Interviewer: The target is the UBC core domain-containing protein from Protostomia, and the binder is a 72-residue miniprotein.

Target sequence: MATSSGGDSQEGWLFLVASGSGDGSVSWGLENEDDMDLRVWTGTIIGPPRTTYEGRIYNLRIECGDDYPQRPPNVWFITRINMKGIDHMGKVCSRDVPILCKWQNSYTMATLLRDLRRSMTLKENLKLPQPPEGSTY

Starting design: DEDMSNPAKIRLAKLLRPKIPEMPLDVAKKRMKKLLHLIGGPPEWAERVDRITSLEELSAFVDEVIEEYARQ

The predicted pose of the binder on its target:
């Protein structure tokens, strides 16, 4: 059990820039507090019930490039996952994942993460055997 | 975005604010529109960015956005 001493401002920074859905199933926040380009974000998805993902915590890296949101972000799972459209390095492949291949400039971080979570419940994905829980790429 | 708090929106805007004078206008306008999207700003604000013609004017608009969320 790692204890953080009082007075550490890191907890406050994450609190200030972190956002999430009201039901807690997804969240996102700026990876580094001094990222003036607002480029690199982290995301979290809680695996939905009645799937092989259930209850697992999936961390993602989301890169919003210079043309975001006109172009989609680059998205990687940091936590290992077996799901259609995710390659051997954890990258979410735009060709195989509808929200990225049919990207619209109105889509948000929330839209992206909720759609990836919903994909876990699709017939093609929901019973796929999963790597060891918590393993990473 | 409805899920992001006003302090978080202000913090993000304040990250961009000092870089505005340091970049070409076209680049600065792209960064401002990126910020506005990330914080869920109304579409009218993105249209205002299109009409801005100087870095000084853009910096003032970032300040206005910060003040608006601080007021709410």
């Amino acid at each position: 059990m790692a204890t953080s001493s009082g007075g550490d401002s890191q907890e406050g920074w994450l609190f200030l820039v972190a956002s999430g859905s009201g039901d807690g199933s997804v969240s996102w926040g700026l990876e580094n507090e001094d990222d003036m380009d607002l480029r690199v974000w982290t995301g979290t998805i809680i695996g939905p019930p009645r799937t092989t993902y259930e209850g697992r915590i999936y961390n993602l890296r989301i890169e919003c490039g210079d043309d975001y949101p006109q172009r989609p972000p680059n998205v990687w799972f940091i936590t290992r996952i077996n799901m259609k459209g995710i390659d051997h390095m954890g990258k979410v492949c735009s060709r195989d994942v509808p929200i990225l291949c049919k990207w619209q400039n109105s889509y948000t971080m929330a839209t992206l993460l909720r759609d990836l979570r919903r994909s876990m419940t699709l017939k093609e994905n929901l019973k796929l055997p999963q790597p060891p829980e918590g393993s990473t790429y | 975005d409805e899920d992001m708090s006003n302090p978080a929106k202000i913090r993000l805007a304040k990250l961009l604010r000092p870089k505005i004078p340091e970049m070409p206008l076209d680049v600065a306008k792209k960064r401002m529109k990126k910020l506005l999207h990330l914080i869920g700003g109304p579409p009218e604000w993105a249209e205002r960015v299109d009409r801005i013609t100087s870095l000084e004017e853009l910096s003032a608009f970032v300040d206005e956005v910060i003040e608006e969320y601080a007021r709410q």

Every structure and every effect discussed here is a model's prediction, judged at the interface, and no experiment has confirmed any of it. Round one pairs Arg31Leu with Lys34Asn. What do those two residues do beforehand?

Designer: Both sit on the binder's second helix. Arg31 forms salt bridges with the target's Asp37 and Asp66, though it also lies near the like-charged Arg39. Lys34 hydrogen-bonds to the backbone of the target's Asp37, Cys64 and Gly65, and rests against Leu38 and Cys64. The pair is predicted to diminish binding sharply, so the starting design remains the best design so far. The model no longer places the binder with confidence, which leaves no new contacts to read. A likely factor is charge: both mutations remove a positive side chain facing an acidic patch.

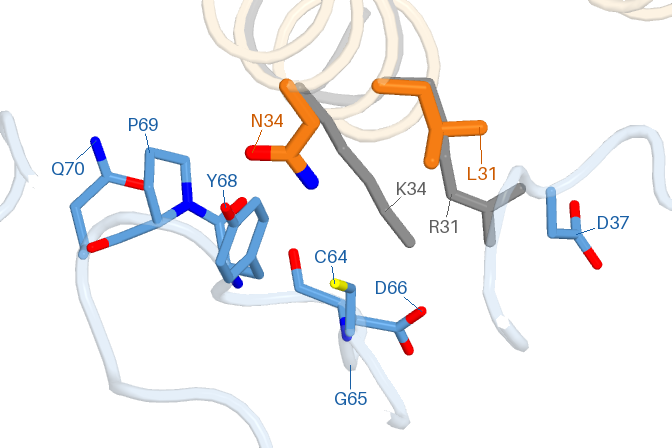
Arg31Leu and Lys34Asn laid onto the earlier design's pose, near the target's Asp37, Cys64, Gly65 and Asp66; the old side chains are gray, the new ones orange and the target's residues blue. Throughout, dashed lines are the polar contacts of just the one model drawn; the text goes by what most predictions agree on, which may be fewer bonds.

Interviewer: The next round keeps Arg31 and tries Met4Asn with Lys34Ile. What is at stake?

Designer: Met4, on the binder's short N-terminal strand, only grazes the target's Ser19. Lys34 has the backbone hydrogen bonds and the Leu38 and Cys64 contacts already described. The predicted effect is strongly negative, and neither mutation is kept. Again the binder has no reliable placement. Isoleucine is greasy enough for Leu38 but cannot hydrogen-bond through its side chain, which may be part of the problem. The two changes cannot be separated.

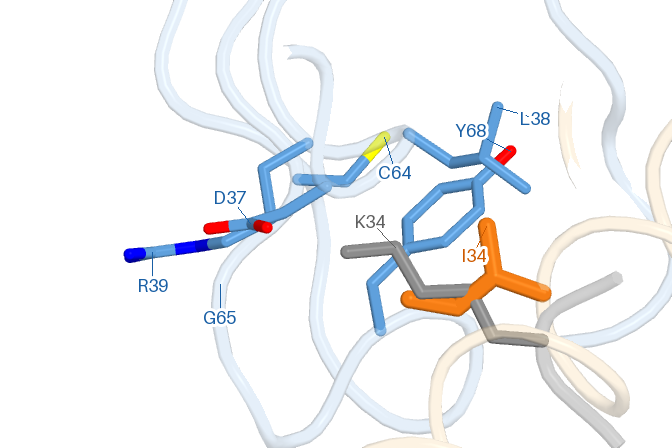
Lys34Ile beside the target's Asp37, Leu38, Cys64 and Gly65.

Interviewer: Then Ser5Arg comes together with Leu38Phe. Where do these sit?

Designer: Ser5 is in a loop and has no lasting contact with the target. Leu38, on the second helix, nestles against the target's Leu38, Trp41 and Tyr68. This version is predicted to bind worse, by a clear margin but without a collapse, so the starting design still leads. Arg5 finds no steady partner either. Phe38 keeps all three old contacts and adds Cys64 and Met109, while the binder's Leu15 loses the target's Leu38 and His37 loses Ser106. The larger ring probably fits at its neighbors' expense.

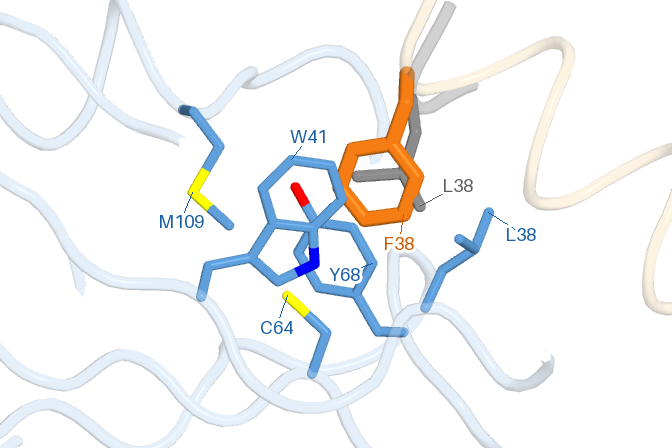
Leu38Phe among the target's Leu38, Trp41, Cys64, Tyr68 and Met109.

Interviewer: What about Leu15Phe with His37Arg?

Designer: Leu15, on the first helix, touches the target's Glu33, Asp34 and Leu38. His37, on the second, hydrogen-bonds to Tyr68 and to the backbone of Tyr107, and lies against Tyr68, Pro69 and Ser106. The combination is expected to reduce affinity greatly, and the best design so far is unchanged. No trustworthy pose comes back. Both new side chains are bulkier than the old, so crowding is a fair guess, but the prediction doesn't say at which position.

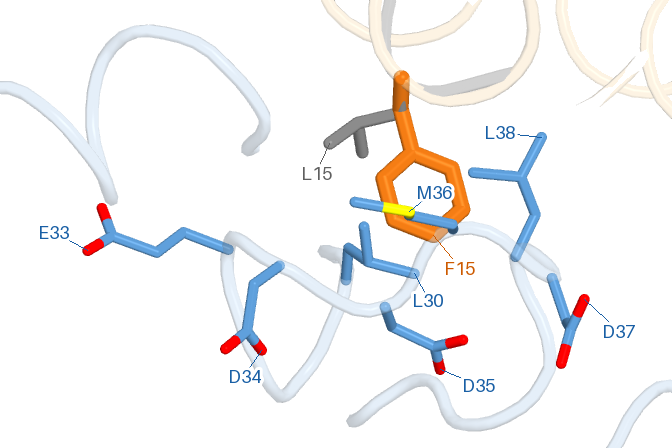
Leu15Phe laid onto the earlier design's pose, near the target's Glu33, Asp34, Met36 and Leu38.

Interviewer: Both mutations in the following round are on the first helix: Ala8Glu and Arg11Asn. What do the originals touch?

Designer: Ala8 lightly meets the target's Leu16 and Val17, and Arg11 lies against Trp13. The pair is predicted to bind much worse than the starting design, which is retained. The binder's position becomes uncertain, so there are no new contacts to compare. One plausible reason is that Ala8Glu puts a charge beside two greasy target residues. Arg11Asn also shortens a side chain that reached Trp13, and its share is unknown.

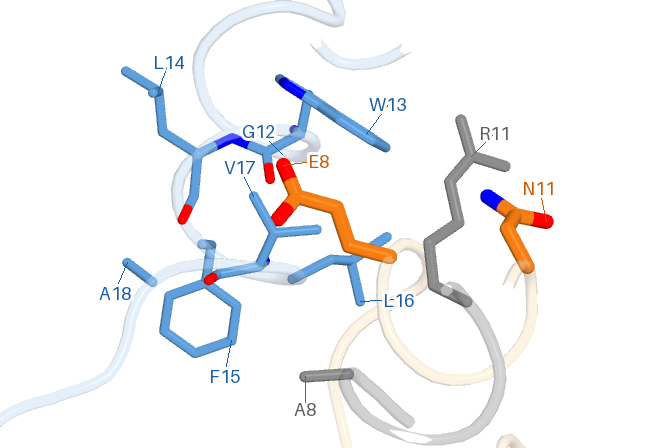
Ala8Glu and Arg11Asn laid onto the earlier design's pose, near the target's Trp13, Leu16 and Val17.

Interviewer: His37 returns in the next round as His37Leu, alongside Leu16Phe. What changes?

Designer: Leu16, on the first helix, has only a light touch on the target's Met36. His37 still holds its hydrogen bonds to Tyr68 and the Tyr107 backbone. Binding is predicted to drop steeply, and both mutations are set aside. The model finds no dependable arrangement. Leucine's side chain can form neither of the histidine's hydrogen bonds, a likely cost, although Leu16Phe may contribute too.

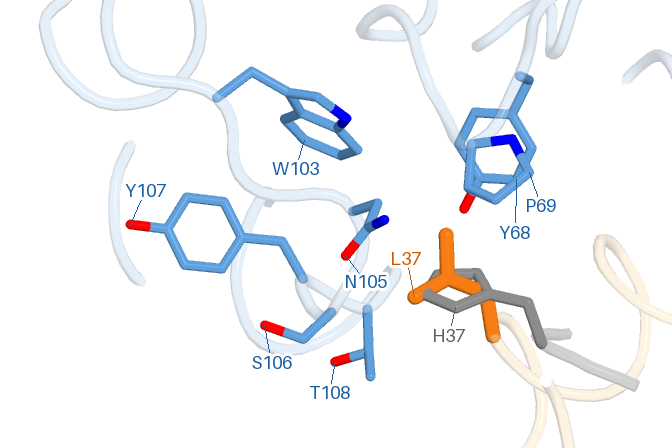
His37Leu near the target's Tyr68, Pro69, Ser106 and Tyr107.

Interviewer: Arg11Glu and Leu38Pro come next. How do they fare?

Designer: Arg11 leans on the target's Trp13, and Leu38 fills the space by the target's Leu38, Trp41 and Tyr68. The predicted effect is negative and large, so the starting design stays in front. Confidence in the pose is lost. Proline is a poor fit inside a helix, and Leu38 lies within one, so a disturbed helix is the simplest inference. Whether the reversed charge at position 11 also hurts cannot be told from this pair.

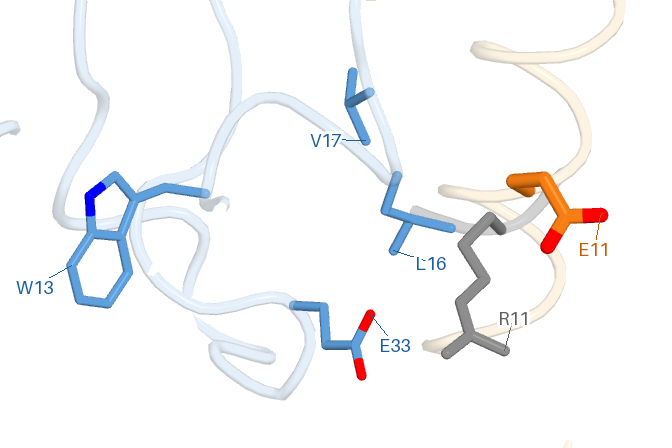
Arg11Glu near the target's Trp13, Val17 and Glu33.

Interviewer: Now Leu16Ile with Arg31Asp. What does each replace?

Designer: Leu16 brushes the target's Met36, while Arg31 makes the salt bridges with Asp37 and Asp66. The result is expected to reduce affinity by a large amount, and the best design so far is untouched. This time the contacts can be read. Ile16 reaches the target's Leu38, and the binder's Leu15 trades Leu38 for Met36. Lys34 gives up Cys64 and its hydrogen bond to the Gly65 backbone. Asp31 now faces the target's Asp37, and repulsion between like charges probably explains much of the loss.

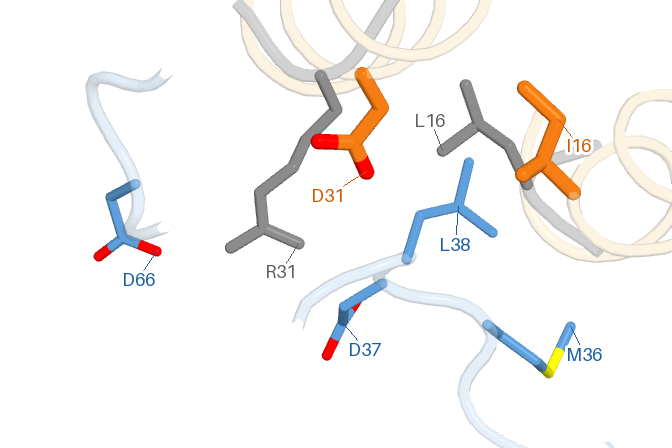
Leu16Ile and Arg31Asp near the target's Met36, Asp37, Leu38 and Asp66.

Interviewer: Could a lysine serve at position 37? The round pairs His37Lys with Met4Ala.

Designer: Met4 has its slight contact with the target's Ser19, and His37 has its place by Tyr68, Pro69, Ser106 and Tyr107. The pair is predicted to diminish binding heavily, leaving the starting design in place. No settled pose emerges. Lysine lacks the histidine's flat aromatic ring, which may matter next to Tyr68 and Pro69, but Met4Ala remains a possible contributor.

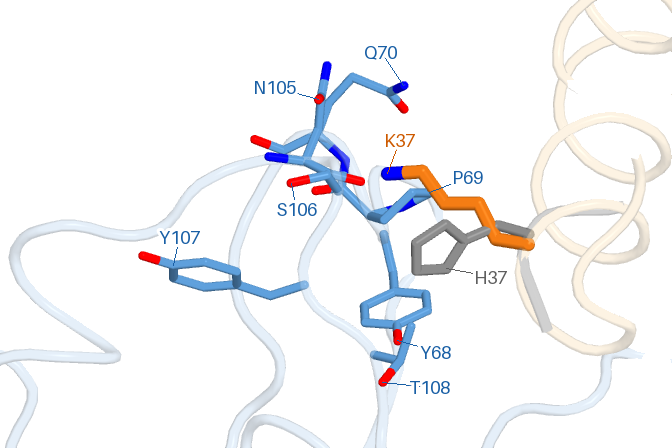
His37Lys laid onto the earlier design's pose, near the target's Tyr68, Pro69, Ser106 and Tyr107.

Interviewer: The same two positions change again, to Met4Ser and His37Asn. Is anything different?

Designer: The original contacts are the same. The pair is predicted to bind worse, though less severely than the lysine version, and the starting design is kept. Asn37 preserves the hydrogen bonds to Tyr68 and the Tyr107 backbone, and still meets Tyr68 and Pro69, but loses Ser106. Ser4 has no steady contact. The whole binder shifts: Leu12 leaves the target's Trp41 and Lys19 leaves Met36, while Leu15 gains Met36 and Ile39 gains Leu16. Asparagine is polar but smaller, so it may fill the site less well.

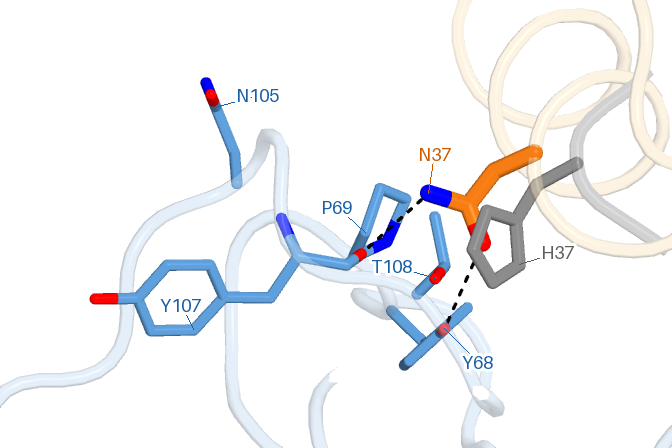
His37Asn in the new pose with the old binder laid onto it, near the target's Tyr68, Pro69 and Tyr107.

Interviewer: Next, Arg11Lys is combined with Lys34Tyr. What does the model make of it?

Designer: Arg11 rests on the target's Trp13, and Lys34 makes its backbone hydrogen bonds and touches Leu38 and Cys64. The pair is predicted to boost binding, and both mutations are carried forward as the new best design so far. Tyr34 lies against the target's Leu38 and Tyr68, with hydrogen bonds to Trp41 and the Leu38 backbone. Lys11 merely skims Glu33. Around them, Leu12 gains Leu30, and Leu15 and Pro18 gain Met36, while Arg31 loses both salt bridges and Leu35 loses Leu38. Tyrosine offers both an aromatic ring and a polar hydroxyl, which probably suits this mixed surface.

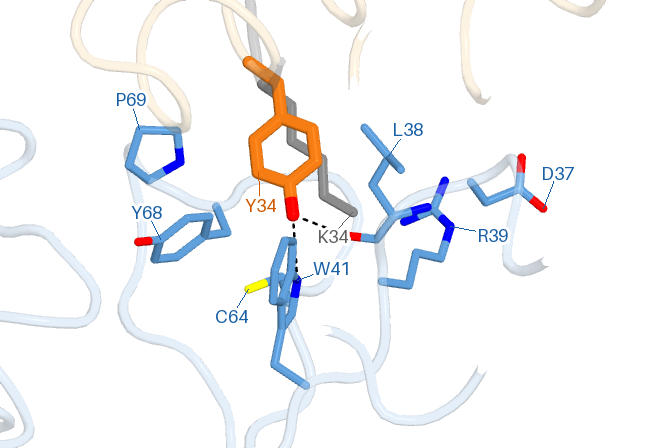
Lys34Tyr beside the target's Leu38, Trp41, Cys64 and Tyr68.

Interviewer: On top of that design come Asp3Leu and Leu12Tyr. What do the old residues do there?

Designer: Asp3, on the N-terminal strand, now has a salt bridge with the target's Arg114. Leu12, on the first helix, touches Leu30, Leu38 and Trp41. Affinity is expected to be enhanced, so these two mutations join the best design so far. Leu3 pairs backbone to backbone with the target's Gly20 and touches Gly22. Tyr12 keeps all three of leucine's contacts. Nearby, Asp1 gains a backbone hydrogen bond with Gly22, and Glu2 gains a hydrogen bond to Thr108 and contact with Ala110. The better-engaged strand may outweigh the lost salt bridge, but the pair doesn't show which mutation matters more.

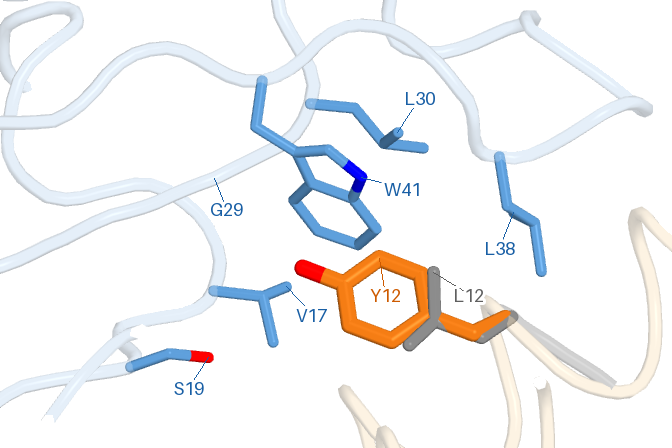
Leu12Tyr near the target's Leu30, Leu38 and Trp41.

Interviewer: If aromatics suit positions 12 and 34, what of His37Phe, tried with Ala8Ile?

Designer: Ala8 lightly meets the target's Val17. His37 touches Tyr68, Pro69 and Ser106 and hydrogen-bonds to the Tyr107 backbone. The predicted effect is strongly negative, and the best design so far stands. The binder can no longer be placed reliably. Phenylalanine keeps an aromatic ring but has no polar group to replace that hydrogen bond, a reasonable suspect. Ala8Ile adds bulk and could also be involved.

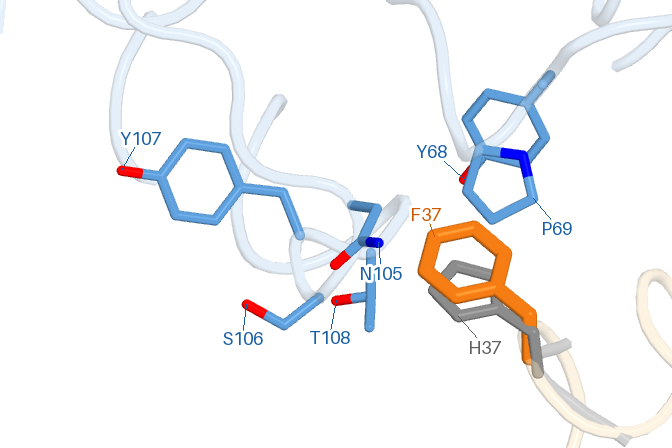
His37Phe laid onto the earlier design's pose, near the target's Tyr68, Pro69, Ser106 and Tyr107.

Interviewer: Position 3 is revisited with Leu3Glu, together with Leu38His. What is the effect?

Designer: Leu3 has the backbone pairing with the target's Gly20 and the contact with Gly22, and the binder's Leu38 sits against the target's Leu38 and Trp41. This version is predicted to bind far worse, so both leucines stay. The pose is not dependable. Each mutation swaps a greasy side chain for a more polar one, which is the likeliest common thread, but their effects can't be divided.

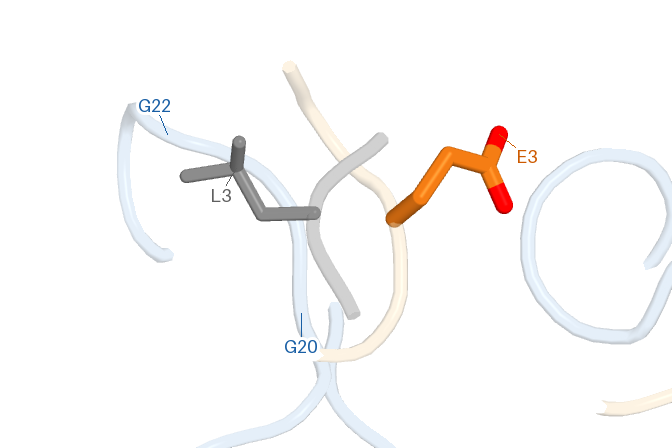
Leu3Glu near the target's Gly20 and Gly22.

Interviewer: Glu2Leu and Arg31Lys follow. The second keeps the charge; does the pair hold up?

Designer: Glu2, on the strand, hydrogen-bonds to the target's Thr108 and touches Ala110. Arg31 hydrogen-bonds to the Asp37 backbone. Binding is predicted to fall by a wide margin, and the best design so far is not replaced. Leu2 actually touches more: Gly20, Ser21, Trp28 and Ala110. Lys31 keeps its hydrogen bond and also lies against Asp37. However, Asp1 loses its backbone bond with Gly22, and Leu3 loses contact with Gly22. Those losses seem modest for so large a drop, so the contacts don't fully explain it.

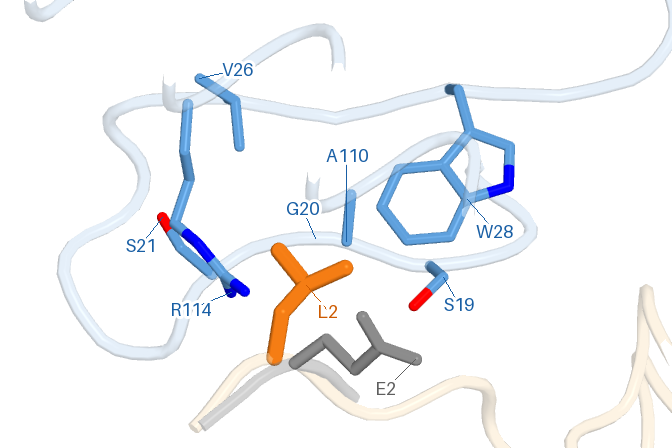
Glu2Leu near the target's Gly20, Ser21, Trp28 and Ala110.

Interviewer: Would a small polar residue do better at that spot? The round is Glu2Ser with Leu16Phe.

Designer: Glu2 still has Thr108 and Ala110, and Leu16 lightly meets the target's Met36 and Leu38. The pair is expected to reduce affinity greatly and is not adopted. Ser2 has no lasting contact, and Asp1 again loses its backbone bond with Gly22. Phe16 only skims Met36, while Lys11 gains Glu33. Serine is probably too short to replace the glutamate's contacts, though Leu16Phe could share the blame.

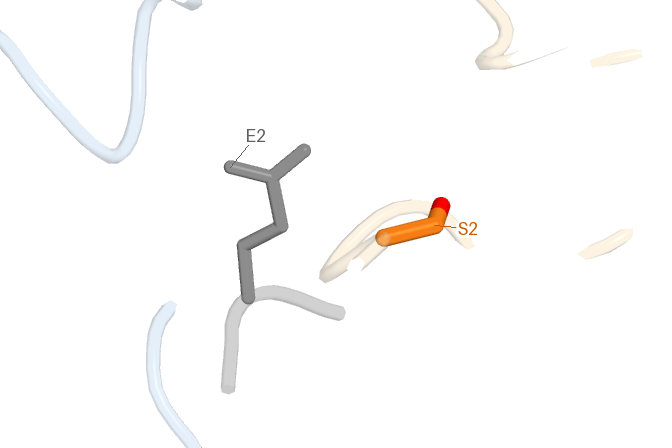
Glu2Ser in the new pose with the old binder laid onto it; no target residue is close enough to be drawn.

Interviewer: And Tyr12Trp with Tyr34His, which alter both introduced tyrosines?

Designer: Tyr12 covers the target's Leu30, Leu38 and Trp41. Tyr34 lies against Leu38, Cys64 and Tyr68, with hydrogen bonds to Trp41 and the Leu38 backbone. The predicted effect is heavily negative, and both tyrosines are retained. No firm pose is found. Both replacements are aromatic, so a ring alone does not seem to be enough; size and polarity probably matter as well.

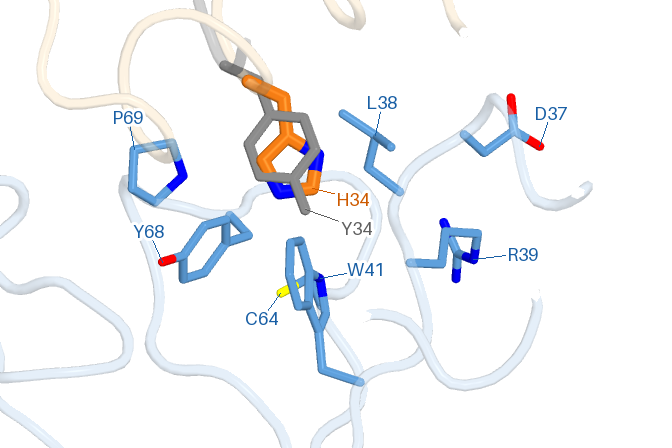
Tyr34His near the target's Leu38, Trp41, Cys64 and Tyr68.

Interviewer: Which design comes out on top overall?

Designer: The one carrying Arg11Lys, Lys34Tyr, Asp3Leu and Leu12Tyr, which is predicted to bind far better than the starting design.

Final design: DELMSNPAKIKYAKLLRPKIPEMPLDVAKKRMKYLLHLIGGPPEWAERVDRITSLEELSAFVDEVIEEYARQ

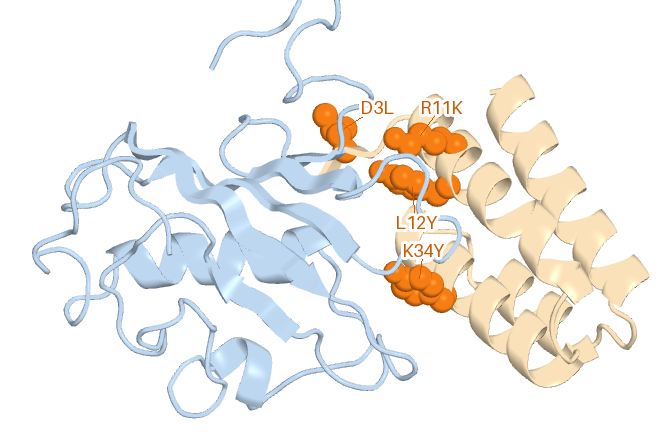
The whole final complex, with the target pale blue, the binder pale orange and the side chains that differ from the start as orange spheres.

Interviewer: What, then, does this target want from a binder?

Designer: The predictions favor a greasy, partly aromatic center with polar contacts around it. Since every round changes two residues, each lesson about a single position is tentative.

At the center are the target's Leu30, Leu38, Trp41 and Tyr68. Tyrosine at positions 12 and 34 appears in the improved designs, while asparagine, isoleucine and histidine at 34, and tryptophan at 12, appear only in losing pairs. Leucine at 38 looks worth keeping: phenylalanine, histidine and proline all come with losses.

Position 37 is the most demanding. Arginine, lysine, leucine, asparagine and phenylalanine all accompany weaker predicted binding, so histidine, both aromatic and polar, is favored beside Tyr68, Pro69 and Tyr107.

On the N-terminal strand, leucine at 3 is favored over aspartate or glutamate alongside Gly20 and Gly22. Glutamate at 2 is best left to reach Thr108, since neither leucine nor serine holds up there.

Around the target's Asp37, Asp66 and Asp67, positive side chains make sense. Lys19 and Lys30 form salt bridges there, and leucine, aspartate and lysine at position 31 all come with large losses, so arginine stays. The things to avoid are negative charge facing those aspartates, proline within the helices, and extra bulk added merely to gain contacts, because more contacts do not reliably mean better predicted binding.